User: Which surface of this sigma factor-like helix-turn-helix DNA-binding protein from Megasphaera does the minibinder cover?
Target: MTSKEYLHKVWMAPIRLKELEQEEQDIKEDILHLSATDYSVPRVSGGGCGGDTSDKIVRYMDARDKATTEWDYWINLRIQCREIIMGISCGDDTEIFQTVLKYRYLGHMQWEEIAVRMGYSYRRVTQIHGKALRAFEKSFERFPIISYG
Starting binder: MDYEERDALSDEMWDIIENSPHVPPETRAAMGHALTAALTSPDATPESLRRLLAAFREIVRRA

Modelled complex:
């Protein structure tokens, strides 16, 4: 995985985390609807409630476990990204490069806002970003790749 | 990696934007946003940037 591909994943992390939140909320609502549903229970063979209810509970547990694993992946990706950024060393430009990368990739900030906050033109921000990406790539090479799964 | 080619293409396109006063200001703003998006896209390649440069030259020529 290249450093550009890594940064794109980090930038997408808030979107994926939000989607995971919605997925878990949707499943929770389905379980609550099932619990509140009037049910006519035929005589149970093998114990418990009907197979439909048990199947939904098992599916919820599986989805929750997958969501927890994926959640940990995205959170750890962002934590590692912060460490890679802090590992940048480029003399006098170190803080400027770290700031642009944090604002963009960890803060999910649009370029217009970054330019205003840093007091730079778009031209200057894109120049700084290009140089910061080179510095990030060198620091990134010193870190292990986080795998999903 | 050849970031120098990317930087050179970026500088040329910013120069076009800044040095084309006959292009309407709203069009120059749109060019700046398009260039910013292209330079920061994970899919950016020197070839995609060259295509954008050609588009900028055409916009300036037609304006």
């Amino acid at each position: 995985m290249t450093s550009k591909e890594y940064l794109h994943k980090v930038w997408m992390a808030p979107i994926r985390l939000k989607e995971l939140e919605q997925e878990e909320q949707d499943i929770k609502e389905d379980i609550l609807h099932l619990s509140a549903t009037d049910y006519s229970v035929p005589r149970v063979s093998g114990g418990g409630c009907g197979g439909d209810t048990s199947d939904k509970i098992v599916r919820y547990m599986d989805a929750r476990d997958k969501a927890t694993t994926e959640w940990d992946y995205w959170i750890n990706l962002r934590i590692q990204c912060r460490e890679i950024i802090m590992g940048i060393s480029c003399g006098d430009d170190t803080e400027i490069f770290q700031t642009v990368l944090k604002y963009r990739y960890l803060g999910h900030m649009q370029w217009e806002e970054i330019a205003v906050r840093m007091g730079y033109s778009y031209r200057r921000v894109t120049q700084i970003h290009g140089k910061a990406l080179r510095a990030f790539e060198k620091s990134f090479e010193r870190f292990p790749i986080i795998s999903y799964g | 990696m050849d970031y120098e080619e990317r930087d050179a293409l970026s500088d040329e396109m910013w120069d076009i934007i800044e040095n084309s006063p006959h292009v309407p200001p709203e069009t120059r703003a749109a060019m700046g946003h398009a260039l910013t998006a292209a330079l920061t896209s994970p899919d950016a390649t020197p070839e995609s940037l060259r295509r954008l440069l050609a588009a900028f030259r055409e916009i300036v020529r037609r304006a």

Expert: It covers a helical surface. Binder helix 1 runs past the target's Arg123, Thr126 and Arg134, helix 2 meets target Trp111 and Tyr122, and the following loop reaches target His8. Every structure here, and every gain, loss or lack of change, is computed rather than measured.

User: What does Y3A/D11E/D15W do to the starting binder?

Expert: Binder Tyr3 rests on target Arg134 and hydrogen-bonds to Glu137. Binder Asp11 and Asp15 form salt bridges with target Arg123, and Asp11 also bonds to Gln127. The variant is predicted to be very damaging. No reliable pose emerges, and the substitutions share the blame.

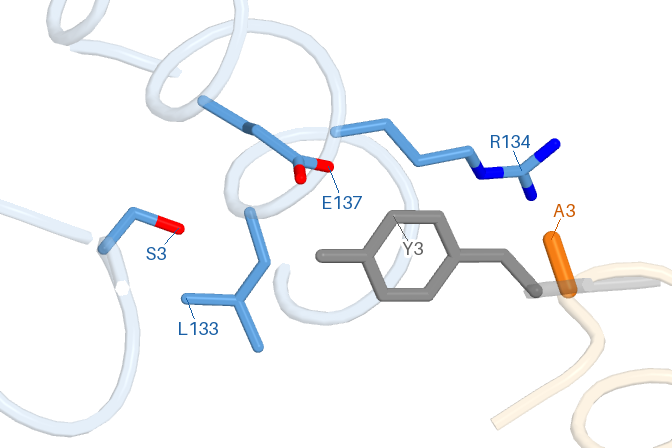
Y3A overlaid on the earlier pose near target Leu133, Arg134 and Glu137, with the old side chain gray, the new one orange and target residues blue. Each close-up shows one of several predicted models, with close polar atoms joined by dashes; the description keeps to bonds found in a majority of the models.

User: And P42F?

Expert: Pro42, in the binder's loop, touches only target His8. The substitution is predicted to strengthen binding greatly and becomes the baseline. Phe42 lies against target Leu7, His8, Trp11 and Tyr105, and its backbone bonds to Lys4. The ring probably fills a largely hydrophobic patch that proline cannot span.

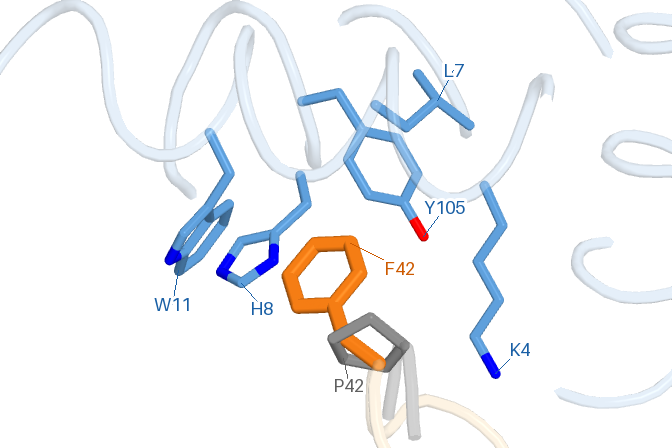
P42F with target Lys4, Leu7, His8, Trp11 and Tyr105.

User: What about E18R?

Expert: Binder Glu18 leans on target Arg123 and forms a salt bridge with it. Reversing the charge is predicted to weaken binding sharply. The pose becomes uncertain, plausibly because repulsion replaces attraction.

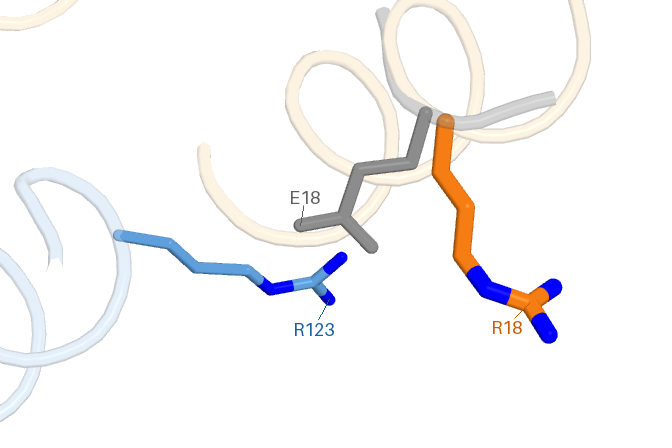
E18R overlaid on the earlier pose beside target Arg123.

User: How does W14V/T36L/F42W fare?

Expert: Binder Trp14 covers target Tyr122 and Arg123 and hydrogen-bonds to Thr126. Binder Thr36 touches target Trp111 and Thr126, while Phe42 occupies its patch. Heavy damage is predicted, with no dependable pose. Valine may leave a gap, or the larger side chains may crowd their sites.

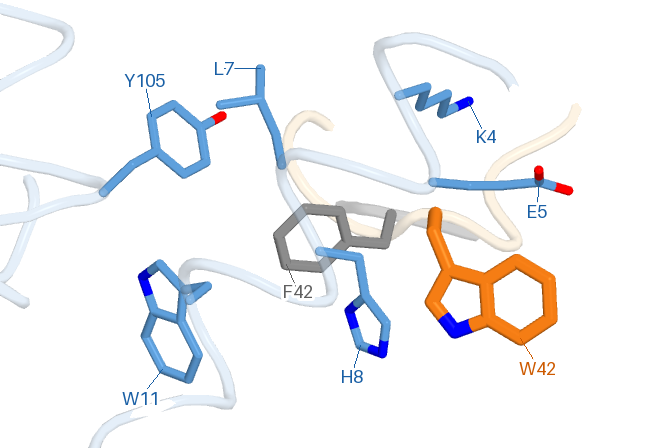
F42W near target Leu7, His8, Trp11 and Tyr105.

User: And S10N/W14Y/A44M?

Expert: Binder Ser10 has no lasting contact, Trp14 spans target Tyr122, Arg123 and Thr126, and Ala44 bonds through its backbone to target Lys4. Predicted binding is much weaker. Asn10 gains a hydrogen bond to target Thr126 and Met44 keeps the backbone bond, but Tyr14 retains only Arg123, and binder Tyr3 loses its bond to target Glu137. The smaller ring may contribute, though it is not tested alone.

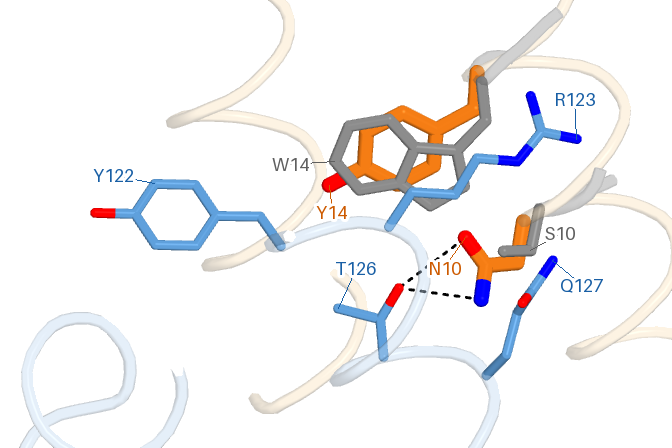
W14Y and S10N with target Tyr122, Arg123, Thr126 and Gln127.

User: What comes of D11E/D15S/S41Y?

Expert: Both binder aspartates pair with target Arg123, and binder Ser41 grazes target Lys4. This is predicted to be severely damaging and yields no trustworthy pose. Lengthening one acid and removing another may disrupt the pairing, although the bulky tyrosine could also matter.

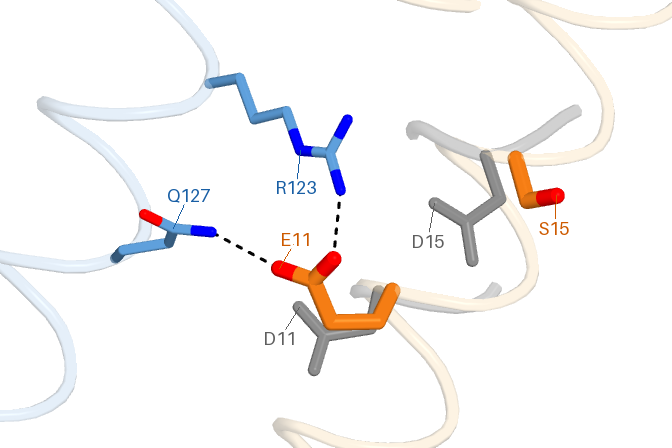
D11E and D15S near target Arg123 and Gln127.

User: And D7L?

Expert: Binder Asp7 forms a salt bridge with target Arg134. The substitution is predicted to weaken binding. Leu7 settles against target Lys131, and binder Glu4 takes over Arg134, while binder Arg6 sits near the like-charged target Lys4. The new contacts apparently fail to repay the lost pair.

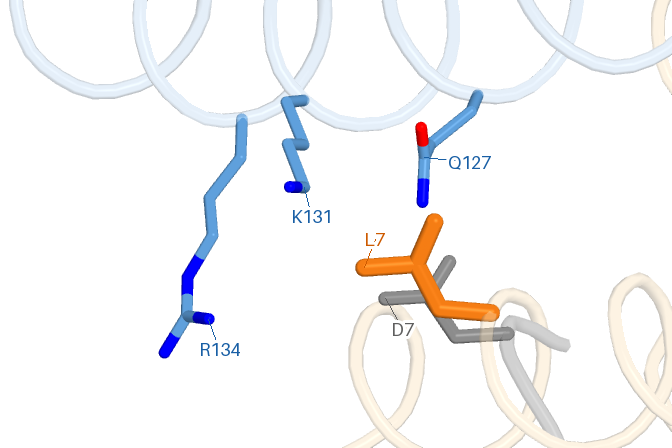
D7L with target Gln127, Lys131 and Arg134.

User: What about D7F/D11I/L39K?

Expert: Binder Asp7 and Asp11 pair with target Arg134 and Arg123 respectively, and binder Leu39 rests on target Thr126. The prediction is a large loss of binding, without a credible pose. Removing two acids and adding a lysine probably suits this basic surface poorly.

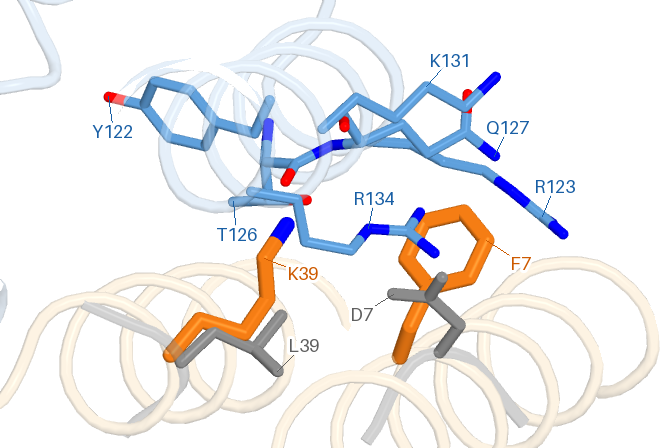
D7F and L39K overlaid on the earlier pose near target Arg123, Thr126 and Arg134.

User: How does T40L do?

Expert: Binder Thr40 hydrogen-bonds to target Trp111 and touches both it and His129. Leucine is predicted to be highly damaging. It keeps only the packing against Trp111, and binder Tyr3 loses its bond to target Glu137. The site seems to need a small side chain with a hydroxyl.

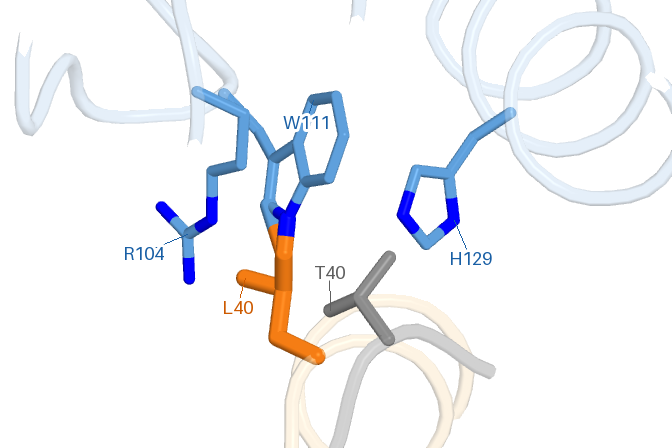
T40L with target Arg104, Trp111 and His129.

User: And R6Y/S10P/D15A?

Expert: Binder Arg6 brushes target Thr126 and Gly130, Ser10 lacks a steady partner, and Asp15 pairs with target Arg123. The variant is predicted to weaken binding greatly and has no clear pose. Proline may distort helix 1, and alanine cannot form the salt bridge.

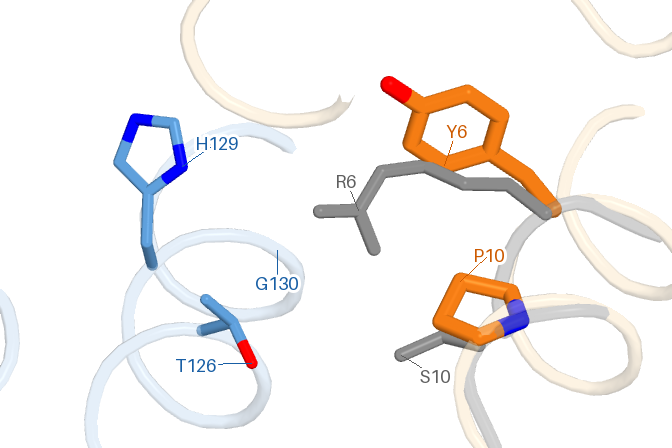
R6Y and S10P overlaid on the earlier pose near target Thr126, His129 and Gly130.

User: What happens with D15Y/E18D/A44P?

Expert: Binder Asp15 and Glu18 both engage target Arg123, and the Ala44 backbone bonds to target Lys4. Again major damage is predicted, and the pose is unresolved. One acid is lost and another shortened, while proline restricts the loop, so any of them could contribute.

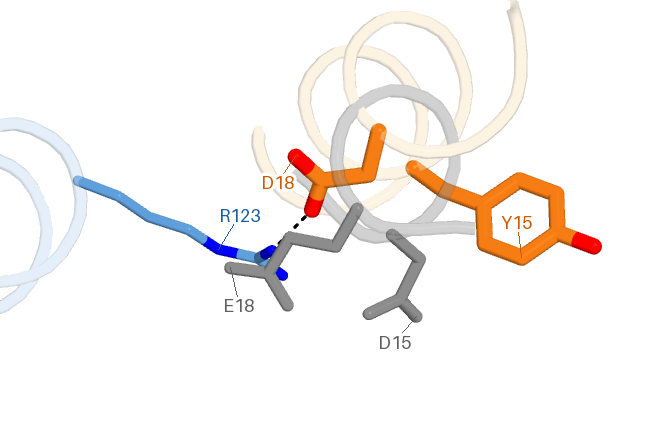
E18D and D15Y near target Arg123.

User: And T36V?

Expert: Binder Thr36 sits against target Trp111 and Thr126. Valine is predicted to be tolerated, with essentially no change, so the baseline stays. It keeps both contacts and adds target Tyr122. The similar shapes probably explain this, and the hydroxyl seems dispensable.

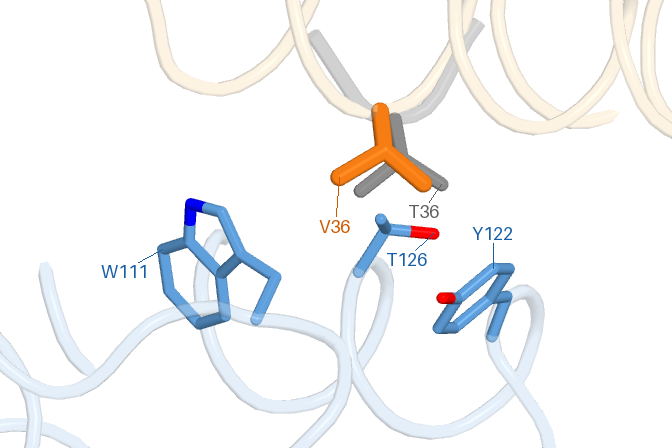
T36V with target Trp111, Tyr122 and Thr126.

User: What about D7N/W14Y/A44I?

Expert: Binder Asp7 pairs with target Arg134, Trp14 contacts target Tyr122, Arg123 and Thr126, and Ala44 bonds to target Lys4. Much weaker binding is predicted, with no settled pose. Every variant replacing Trp14 has fared badly, which suggests it matters, though other substitutions always accompany the change.

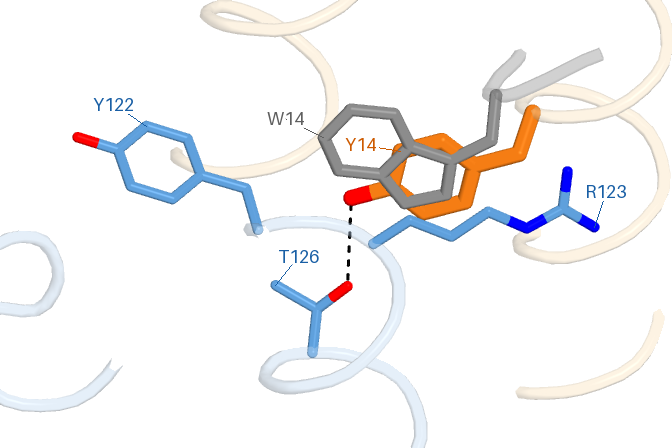
W14Y near target Tyr122, Arg123 and Thr126.

User: And Y3K?

Expert: Binder Tyr3 lies on target Arg134 and bonds to Glu137. Lysine is predicted to be very damaging, leaving the pose in doubt. Losing the ring's packing and placing a positive charge beside Arg134 are both plausible causes.

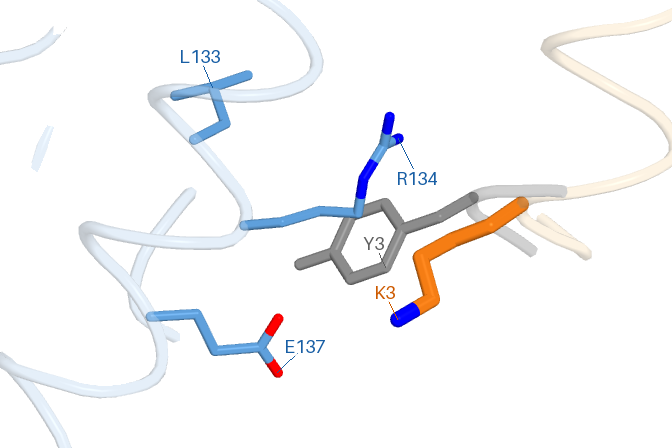
Y3K overlaid on the earlier pose near target Leu133, Arg134 and Glu137.

User: How does E4D/D7L/L39V fare?

Expert: Binder Glu4 has no consistent contact, Asp7 pairs with target Arg134, and Leu39 touches target Thr126. The combination is predicted to be advantageous and becomes the baseline. Asp4 now pairs with Arg134, Leu7 meets target Gly130, and Val39 keeps Thr126. Binder Tyr3 gains target Leu133 but loses its Glu137 bond.

D7L alone is predicted to hurt, even with Glu4 reaching Arg134. The shorter acid may pair better, or valine may let the helices sit closer, but neither is isolated.

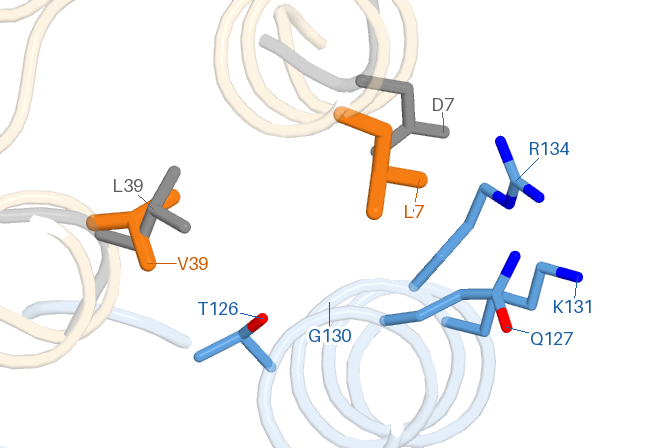
D7L and L39V with target Thr126, Gly130, Lys131 and Arg134.

User: And M1E/R6Q/T36V?

Expert: Binder Met1 skims target Glu137, Arg6 lies near the positive target Lys4, and Thr36 touches target Trp111 and Thr126. This variant is predicted to strengthen binding and is carried forward. Glu1 makes a backbone hydrogen bond with Glu137, Gln6 only grazes Lys4, and Val36 adds target Tyr122. Binder Leu7 gains target Lys131, while Phe42 loses its backbone bond.

Since T36V alone is neutral, relief of charge repulsion or the new bond may explain the gain.

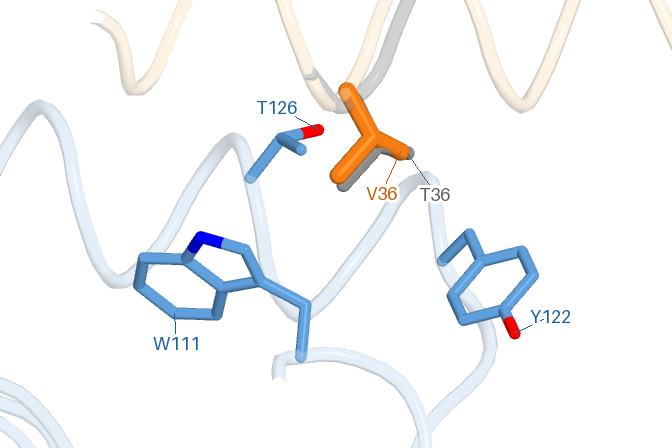
T36V with target Trp111, Tyr122 and Thr126.

User: What about E1L/D11T/E18M?

Expert: Binder Glu1 bonds through its backbone to target Glu137, and Asp11 and Glu18 form salt bridges with target Arg123. A steep drop in binding is predicted, with no convincing pose. Stripping two acidic partners from Arg123 is a likely cause.

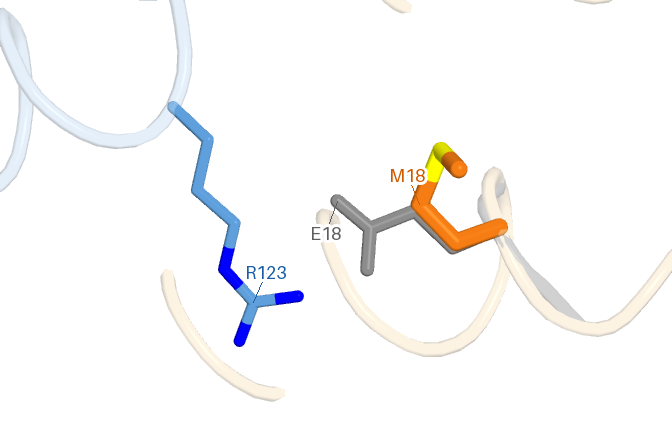
E18M overlaid on the earlier pose beside target Arg123.

User: Which design is best overall?

Expert: The one carrying M1E/E4D/R6Q/D7L/T36V/L39V/P42F. It has a confidently modelled interface and is predicted to bind far better than the start.
Final binder: EDYDEQLALSDEMWDIIENSPHVPPETRAAMGHALVAAVTSFDATPESLRRLLAAFREIVRRA

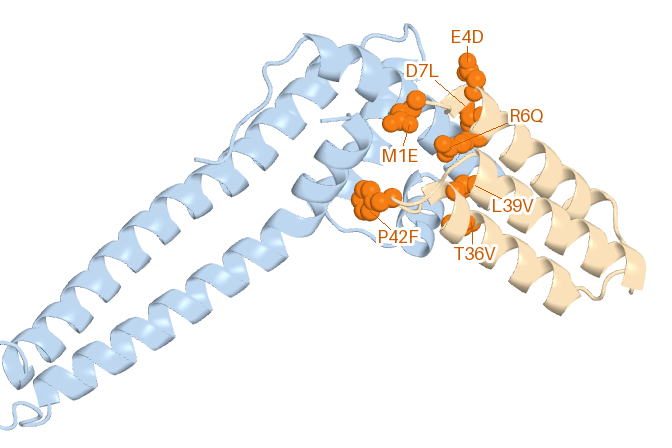
The final complex, with the target pale blue, the binder pale orange and side chains that differ from the start as orange spheres.

User: What does this target want from a binder?

Expert: The predictions favor phenylalanine at binder position 42, against target Leu7, His8, Trp11 and Tyr105. They also favor acids at binder positions 11, 15 and 18 around target Arg123, although only Glu18 is tested alone. Target Arg134 suits an acidic partner too, supplied by binder Asp4 once position 7 is leucine.

Binder Tyr3 and Trp14 provide broad aromatic contacts, and Thr40 offers a hydroxyl to target Trp111. Threonine or valine fits binder position 36, and valine at 39 and neutral glutamine at 6 belong to favorable combinations.

The predictions argue against positive charges facing the target's arginines, leucine at binder position 40, and D7L on its own. More tentatively, they disfavor shrinking Trp14 or putting proline within helix 1.